# Mutational analysis of a minibinder against MraZ

The target is the division/cell wall cluster transcriptional repressor MraZ from Novosphingobium.

Target sequence: MQYWGQGFSPRGEKNRFVLPSDFRADVRTASSGQRILCLDKHPRLPAMVGFGADRPRYFHLEMEEEKTRCKDEGEVFSRELFMAQLSGFRRANFDESGRFVLPSYLSDMIAVDGGLYFHGGGNYFTIWPPEVLFAMPSGWDTIKASCRAKMAETTAKDRRK

Starting binder sequence: SERDRRIERIFRRSSPSRILIEHLKRAGREDPAAVDALLDEVEGGESAREVRLAAVRFLAARN

In silico complex, binder last:
Amino acid sequence: MQYWGQGFSPRGEKNRFVLPSDFRADVRTASSGQRILCLDKHPRLPAMVGFGADRPRYFHLEMEEEKTRCKDEGEVFSRELFMAQLSGFRRANFDESGRFVLPSYLSDMIAVDGGLYFHGGGNYFTIWPPEVLFAMPSGWDTIKASCRAKMAETTAKDRRK
Amino acid sequence: SERDRRIERIFRRSSPSRILIEHLKRAGREDPAAVDALLDEVEGGESAREVRLAAVRFLAARN
Repeated sequence: MQYWGQGFSPRGEKNRFVLPSDFRADVRTASSGQRILCLDKHPRLPAMVGFGADRPRYFHLEMEEEKTRCKDEGEVFSRELFMAQLSGFRRANFDESGRFVLPSYLSDMIAVDGGLYFHGGGNYFTIWPPEVLFAMPSGWDTIKASCRAKMAETTAKDRRK
Repeated sequence: SERDRRIERIFRRSSPSRILIEHLKRAGREDPAAVDALLDEVEGGESAREVRLAAVRFLAARN
């Protein structure tokens, strides 16, 4: 599955969030029609990743890409470590409106505060506390601007309620 | 530098991201007094999470 789109979810009671509409159908299709969202810590970014349950079928391709990167950069590649890292994801059920509970392990690890920003563009989407994203270096400024726009859209919707 | 080593020591166990540590080191070269004040504020803190959050808020405010 290839993901696209953006969205913002305020933090709800009991660590509840809403999977943005841009991702719901694709995650469900990737999860064999079930409303299952897979969540993990990004290996290098101070963010989470989200994906559907089909992504493990492609881990062998991701492994070959990582092997090539390690070779090109002069790093040691370990198949066992790479597979252990990729297999550490958690599954969360979401409802028809996209509501799910974020495991406290993940919310503590990435320091979730007032909400989550979801950003598509690949085999998985990234999930950021906005303040953490705003702390990233200037190479991330386009993505920071998208986050601000989505948060502003949510504030405008709240004012109409 | 001594500041860079201090940054590594304070955030070694509290930051899951090398990118944020390197950003903080860059900020220390641009504004040493501000980063020293941050490090003074968080040094000896009991919560690794709160120490990391202080650094995140510091960097976010500079953007």

All structures and binding effects described here are computed predictions, not measurements.

Step 1. It would seem that L20W+H23Q lowers predicted affinity for the target. In the starting design, both residues lie in binder helix 2: L20 rests against target P46 and A135, while H23 hydrogen-bonds to the backbone of target A135 and leans on P137. The variant cannot be placed reliably on the target. Tryptophan may be too bulky and glutamine may fit less well than the histidine ring, but the two effects cannot be separated. The starting design remains the baseline.

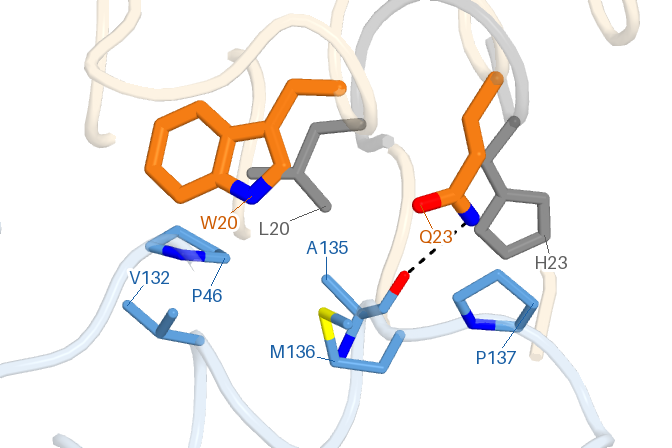
Close-up of L20W+H23Q near target P46, A135 and P137, with old side chains in gray, new ones in orange and target residues in blue. These views use one predicted model apiece and draw its polar contacts as dashes; some don't hold up in repeat predictions, and the text doesn't count them.

Step 2. Carrying L20A, the design is predicted to be a weaker binder than the baseline. Alanine removes most of the side chain that reaches target P46 and A135, and the model no longer settles on a binding mode. This single mutation suggests that the nonpolar bulk of leucine helps seat helix 2. L20 is retained.

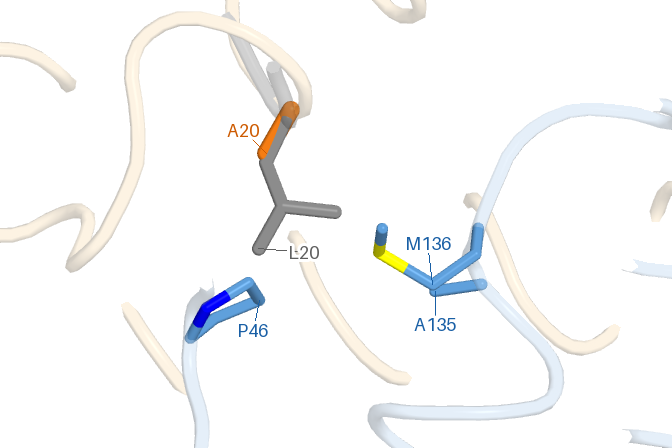
L20A superimposed on the baseline pose, beside target P46, A135 and M136.

Step 3. Once R52F+N63L is in the sequence, affinity is expected to be lower. Binder R52, in helix 4, hydrogen-bonds to the backbone of target D108 and M109, and the terminal N63 to the backbone of target F134. Neither new side chain can form such bonds, and the variant's placement is uncertain. Either mutation could be responsible, and neither is kept.

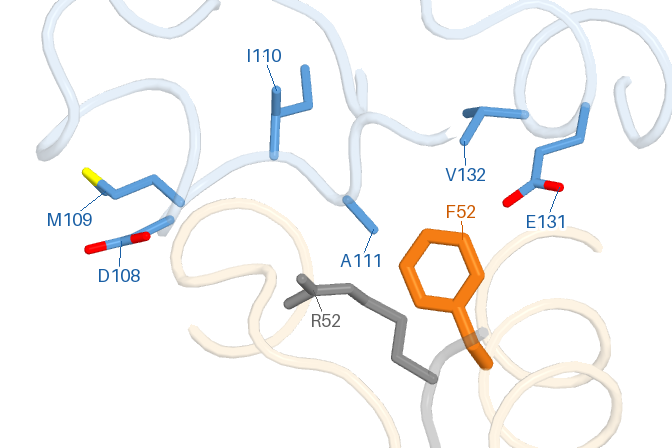
R52F with target D108, M109, A111 and V132.

Step 4. The R26M+R57K variant's predicted affinity decreases. Binder R26, in helix 2, only grazes target P137, whereas R57, in helix 4, forms a salt bridge with target E131. Methionine removes a positive charge, while lysine keeps one on a shorter side chain. With no dependable model of the complex, the contacts do not show which change matters. The baseline stands.

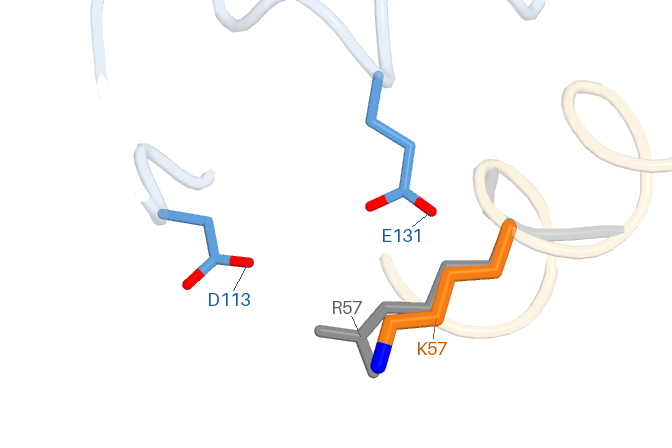
R57K overlaid on the baseline pose, near target D113 and E131.

Step 5. For I19L+L53A, predicted affinity is diminished relative to the baseline. Binder I19, in helix 2, lies against target M136 and P137, and L53, in helix 4, makes marginal contact with target A111. The variant has no well-defined position on the target. Altered branching at 19 or lost bulk at 53 could loosen the nonpolar fit, and both mutations are discarded.

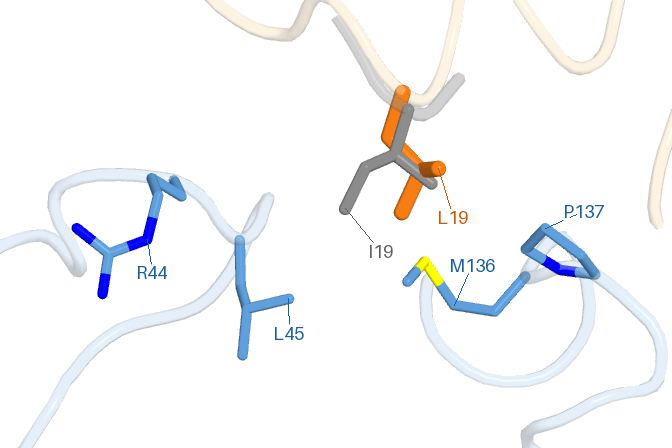
I19L superimposed on the baseline pose, with target R44, L45, M136 and P137.

Step 6. It would seem that R52M leaves predicted affinity much higher. The binder gives up the arginine's hydrogen bonds to the backbone of target D108 and M109, and methionine makes no persistent target contact, so the contacts at this position do not explain the gain. One possibility is that a flexible, uncharged side chain lets helix 4 settle more easily. The loss in step 3 may then reflect the rigid phenylalanine ring or N63L. R52M enters the baseline.

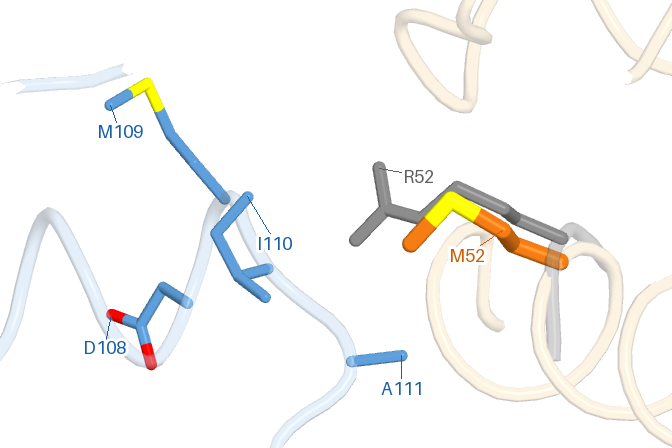
R52M beside target D108, M109, I110 and A111.

Step 7. Carrying I19L+L20E+R57Y, the design is predicted to bind far more weakly than the baseline. Binder R57, which now forms salt bridges with both target D113 and E131, loses its charge. Glutamate at 20 brings a charge to the nonpolar patch at target P46 and A135, and the neighboring residue 19 changes shape. No credible pose emerges, the loss cannot be apportioned, and the variant is dropped.

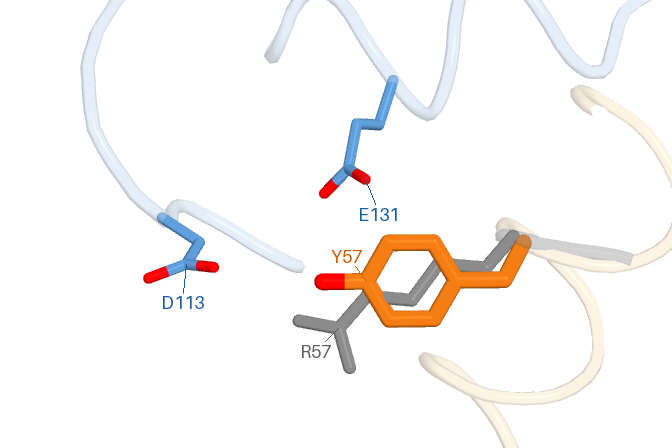
R57Y overlaid on the baseline pose, near target D113 and E131.

Step 8. Once L59E is in the sequence, affinity is expected to be much lower. Binder L59, in helix 4, covers target A135, and with glutamate there the binding mode is unresolved. The methyl group of an alanine offers nothing to compensate a carboxylate shielded from water, so this position probably needs a nonpolar side chain. L59 stays.

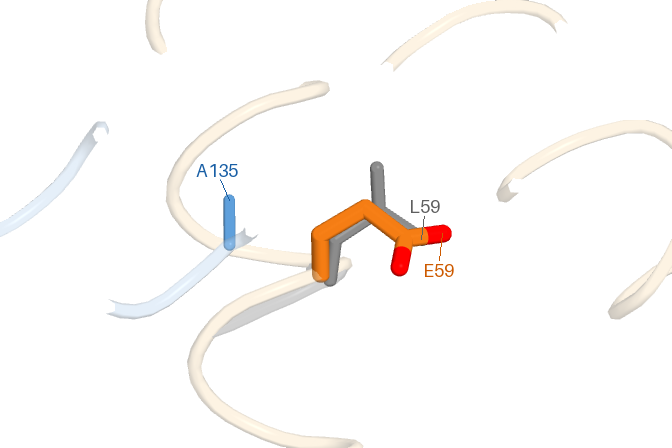
L59E superimposed on the baseline pose, next to target A135.

Step 9. The I19R+V56I+A60I variant's predicted affinity falls sharply. In helix 4 of the baseline, V56 sits against target E131 and V132, and A60 against target F134 and A135. Isoleucine enlarges both, while arginine at 19 places a charge by target M136 and P137. Crowding, the charge or both could explain why the variant finds no reliable placement. None of these mutations is adopted.

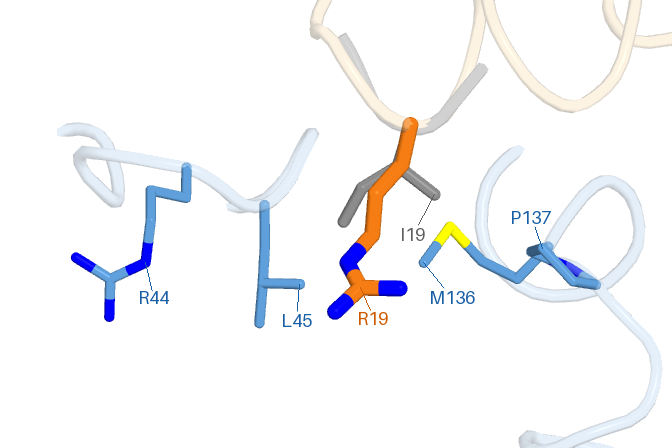
I19R overlaid on the baseline pose, with target R44, L45, M136 and P137.

Step 10. For I19N+R57F+L59R, predicted affinity is greatly diminished. Polar side chains replace the binder's nonpolar contacts with target M136, P137 and A135, and phenylalanine cannot form the salt bridges to target D113 and E131. Each mutation appears mismatched to the surface it faces, although the modelled complex is too uncertain to rank their effects. The baseline is unchanged.

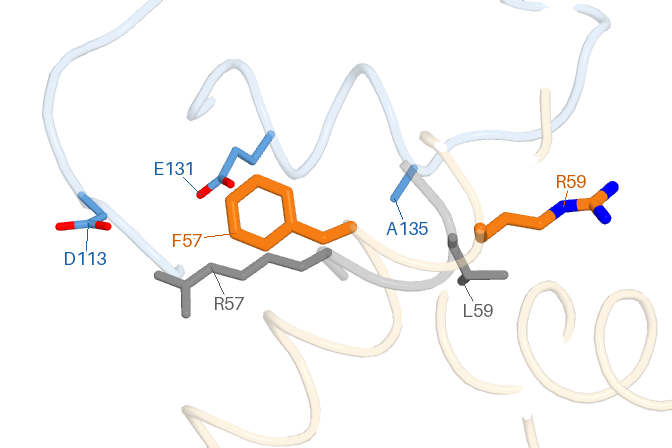
R57F+L59R superimposed on the baseline pose, near target D113, E131 and A135.

Step 11. It would seem that H23Y+M52R+L53N leaves predicted affinity far lower. M52R reverses the favorable mutation of step 6 and plausibly contributes. In addition, a larger ring replaces the histidine bonded to the target A135 backbone, and asparagine replaces a leucine that now rests on target A111. The new contacts cannot be determined, and the variant is set aside.

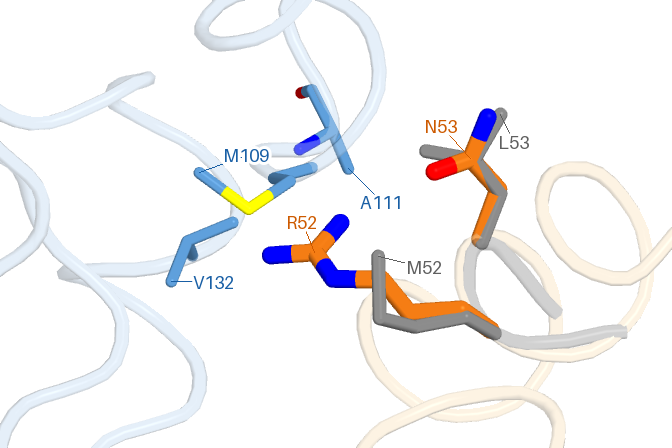
M52R+L53N overlaid on the baseline pose, with target M109, A111 and V132.

Step 12. Carrying L20F, the design is predicted to be a much weaker binder than the baseline. Phenylalanine preserves the nonpolar character facing target P46 and A135, yet the complex loses its defined arrangement. Together with L20A, this suggests that the site selects for size and shape: alanine is too small, and an aromatic ring too large or rigid. Leucine is kept.

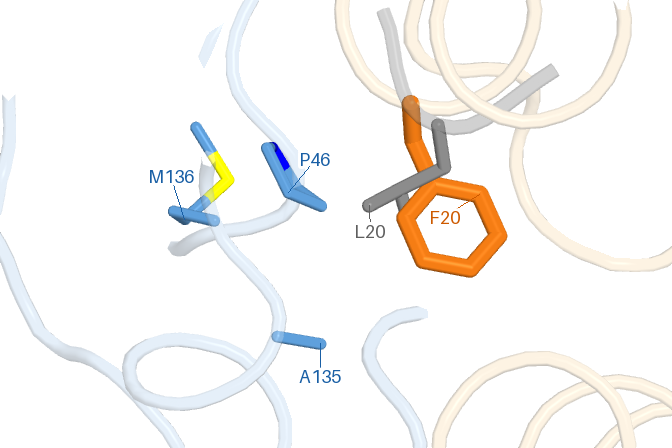
L20F beside target P46, A135 and M136.

Step 13. Once H23A+L59V is in the sequence, affinity is expected to drop steeply. Both mutations shorten binder side chains that meet target A135. Alanine cannot supply the histidine's hydrogen bond, and valine has less reach than leucine and is less favorable in a helix. The pose is uncertain, perhaps because this patch is left poorly covered. Neither mutation is tested alone or carried forward.

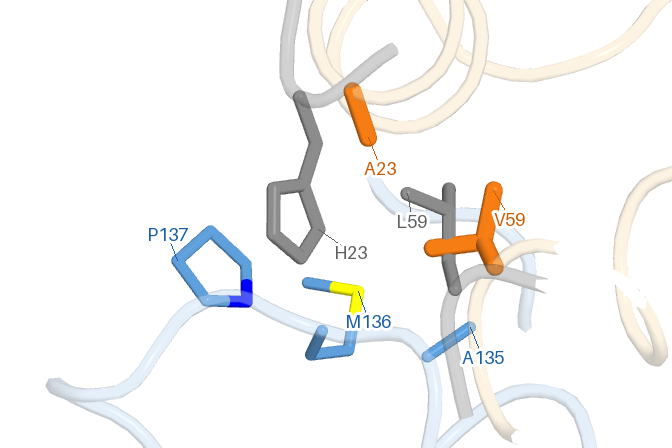
H23A+L59V with target A135, M136 and P137.

Step 14. The L59K+A60L variant's predicted affinity decreases substantially. Lysine puts a charge by target A135, and leucine adds bulk where the small A60 approaches target F134 and A135. The model cannot position the binder with any certainty. This agrees with the preference for a nonpolar residue 59 inferred in step 8, though crowding at 60 could also account for it. The baseline holds.

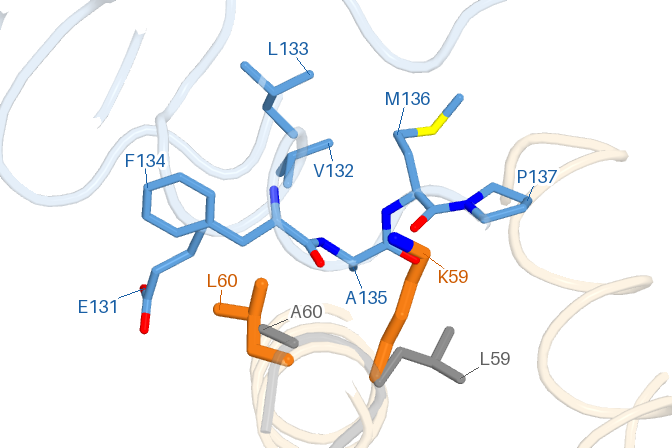
L59K+A60L superimposed on the baseline pose, along target residues E131 to P137.

Step 15. For S17A+R26H, predicted affinity is improved over the baseline. In the loop before binder helix 2, S17 touches target P46 and hydrogen-bonds to the backbone of target R44; alanine keeps only the P46 contact. H26 lacks the arginine's slight contact with target P137. A methyl group may suit the proline ring, or removing the charge at 26 may help, but no new contact at either position explains the gain. Both mutations join the baseline.

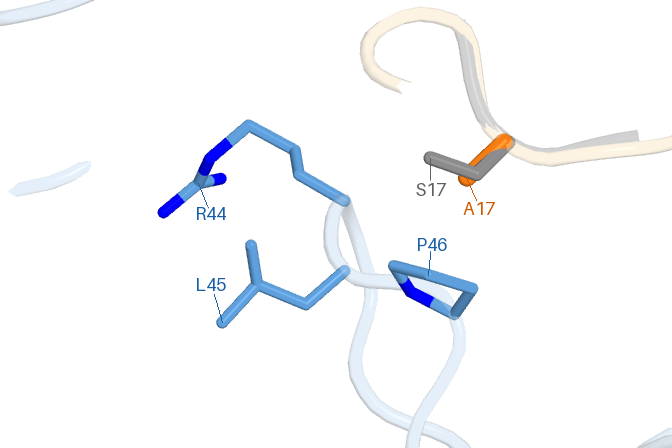
S17A near target R44, L45 and P46.

Step 16. It would seem that L20N+L59W+A60V leaves predicted affinity much lower. All three binder positions contact target A135 in the baseline. Residue 20 becomes polar while 59 and 60 grow larger, and no trustworthy pose remains. The result is consistent with a snug nonpolar fit around A135, without singling out a cause. These mutations are not retained.

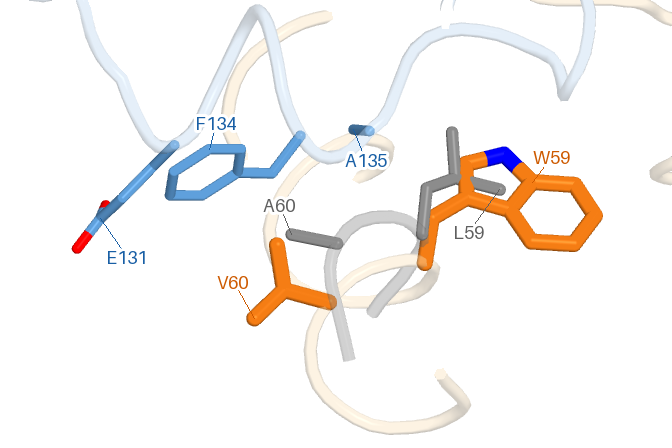
L59W+A60V with target E131, F134 and A135.

Step 17. Carrying E2R+P16L+A27V, the design is predicted to be a stronger binder than the baseline. The mutations lie in binder helix 1, the loop before helix 2 and helix 2 itself, and none of these positions touches the target consistently before or after. Elsewhere, binder L20 gains contact with target M136, while L53 loses contact with target A111. An indirect adjustment of the helices is plausible, but cannot be assigned to one mutation. All three are carried forward.

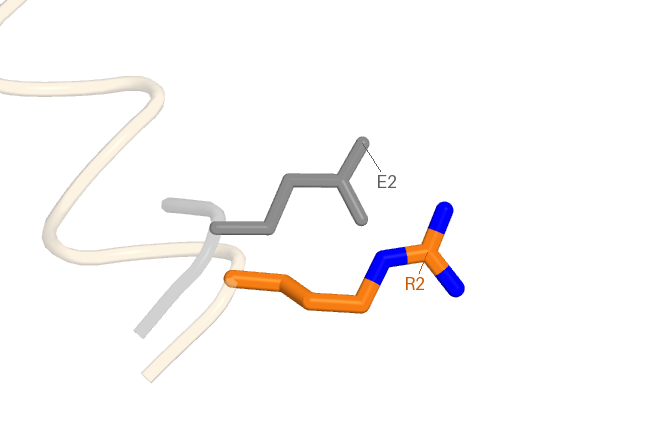
E2R, with no target residue close enough to be drawn.

Step 18. Once R49Y is in the sequence, affinity is expected to be lower. Binder R49, in helix 4, hydrogen-bonds to the backbone of target D108 and lies against A111. Tyrosine preserves the A111 contact but not the hydrogen bond, which suggests that the arginine's long, charged donor group is useful here. R49 remains.

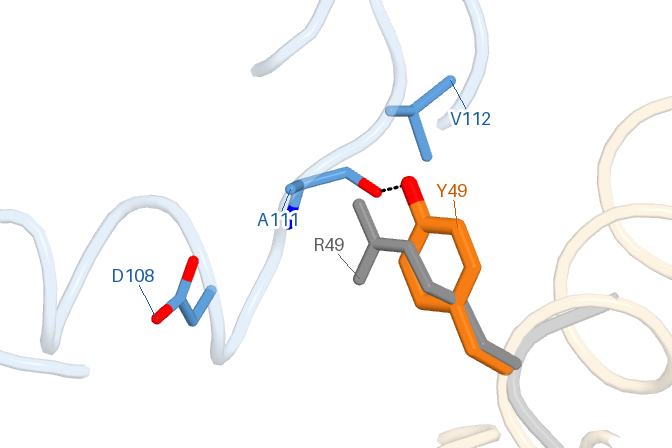
R49Y beside target D108, A111 and V112.

Step 19. The R57K variant's predicted affinity is roughly maintained. In this baseline, binder R57 only brushes target E131, and lysine does the same. Contact with target A111 shifts from binder R49 to M52. The earlier salt bridges are already absent, which may explain the tolerance. The loss in step 4 could therefore stem from R26M or from the different background. The baseline keeps R57.

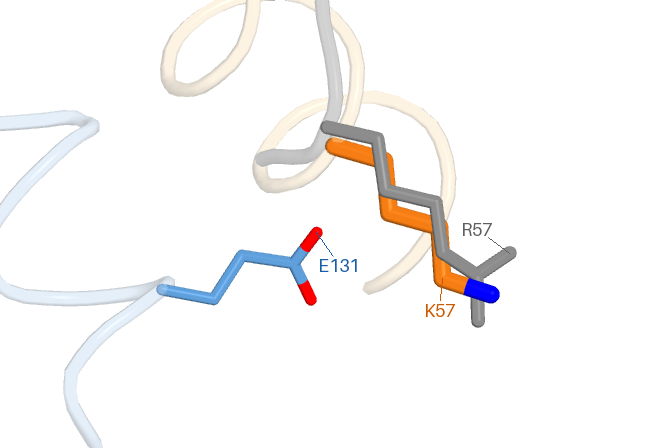
R57K next to target E131.

The best design is the baseline from step 17, which carries E2R+P16L+S17A+R26H+A27V+R52M. It has a confidently modelled interface and is predicted to bind far more strongly than the starting design.

Final binder sequence: SRRDRRIERIFRRSSLARILIEHLKHVGREDPAAVDALLDEVEGGESAREVMLAAVRFLAARN

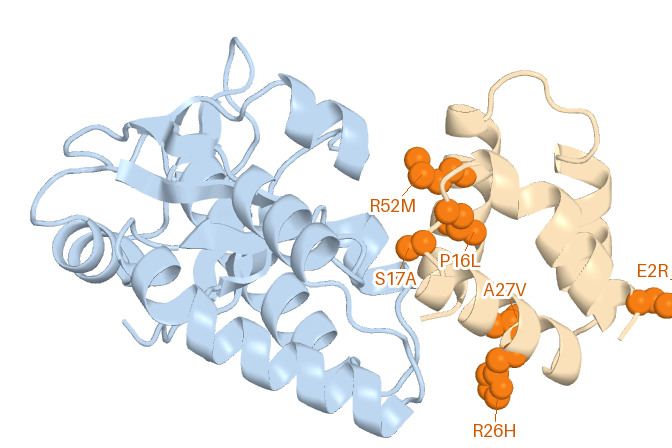
The whole final complex, with the target in pale blue, the binder in pale orange and side chains that differ from the start as orange spheres.

The predictions favor a close nonpolar fit over target P46 and the stretch from E131 to P137, with A135 at its center. Binder A17, I19 and L20 cover target P46, with I19 extending to M136 and P137 and L20 to A135 and M136. From helix 4, V56 meets target E131 and V132, L59 meets A135, and A60 meets F134 and A135. Single mutations support leucine at 20 over alanine or phenylalanine, and leucine at 59 over glutamate. The case for isoleucine at 19 and compact side chains at 56 and 60 rests only on combined mutations.

The favored polar contacts are mainly to the target backbone: binder H23 to A135, R49 to D108, and N63 to F134, with N63 also bonding to target K144. Of these binder residues, only R49 is tested alone. Such bonds are not always an advantage, since uncharged methionine at 52 is strongly preferred to a hydrogen-bonding arginine. Position 57 accepts arginine or lysine in the final background. The predictions argue against charges in the nonpolar patch, shrinking or enlarging the side chains around target A135, and restoring arginine at 52. They favor keeping these central contacts intact while varying the surrounding positions.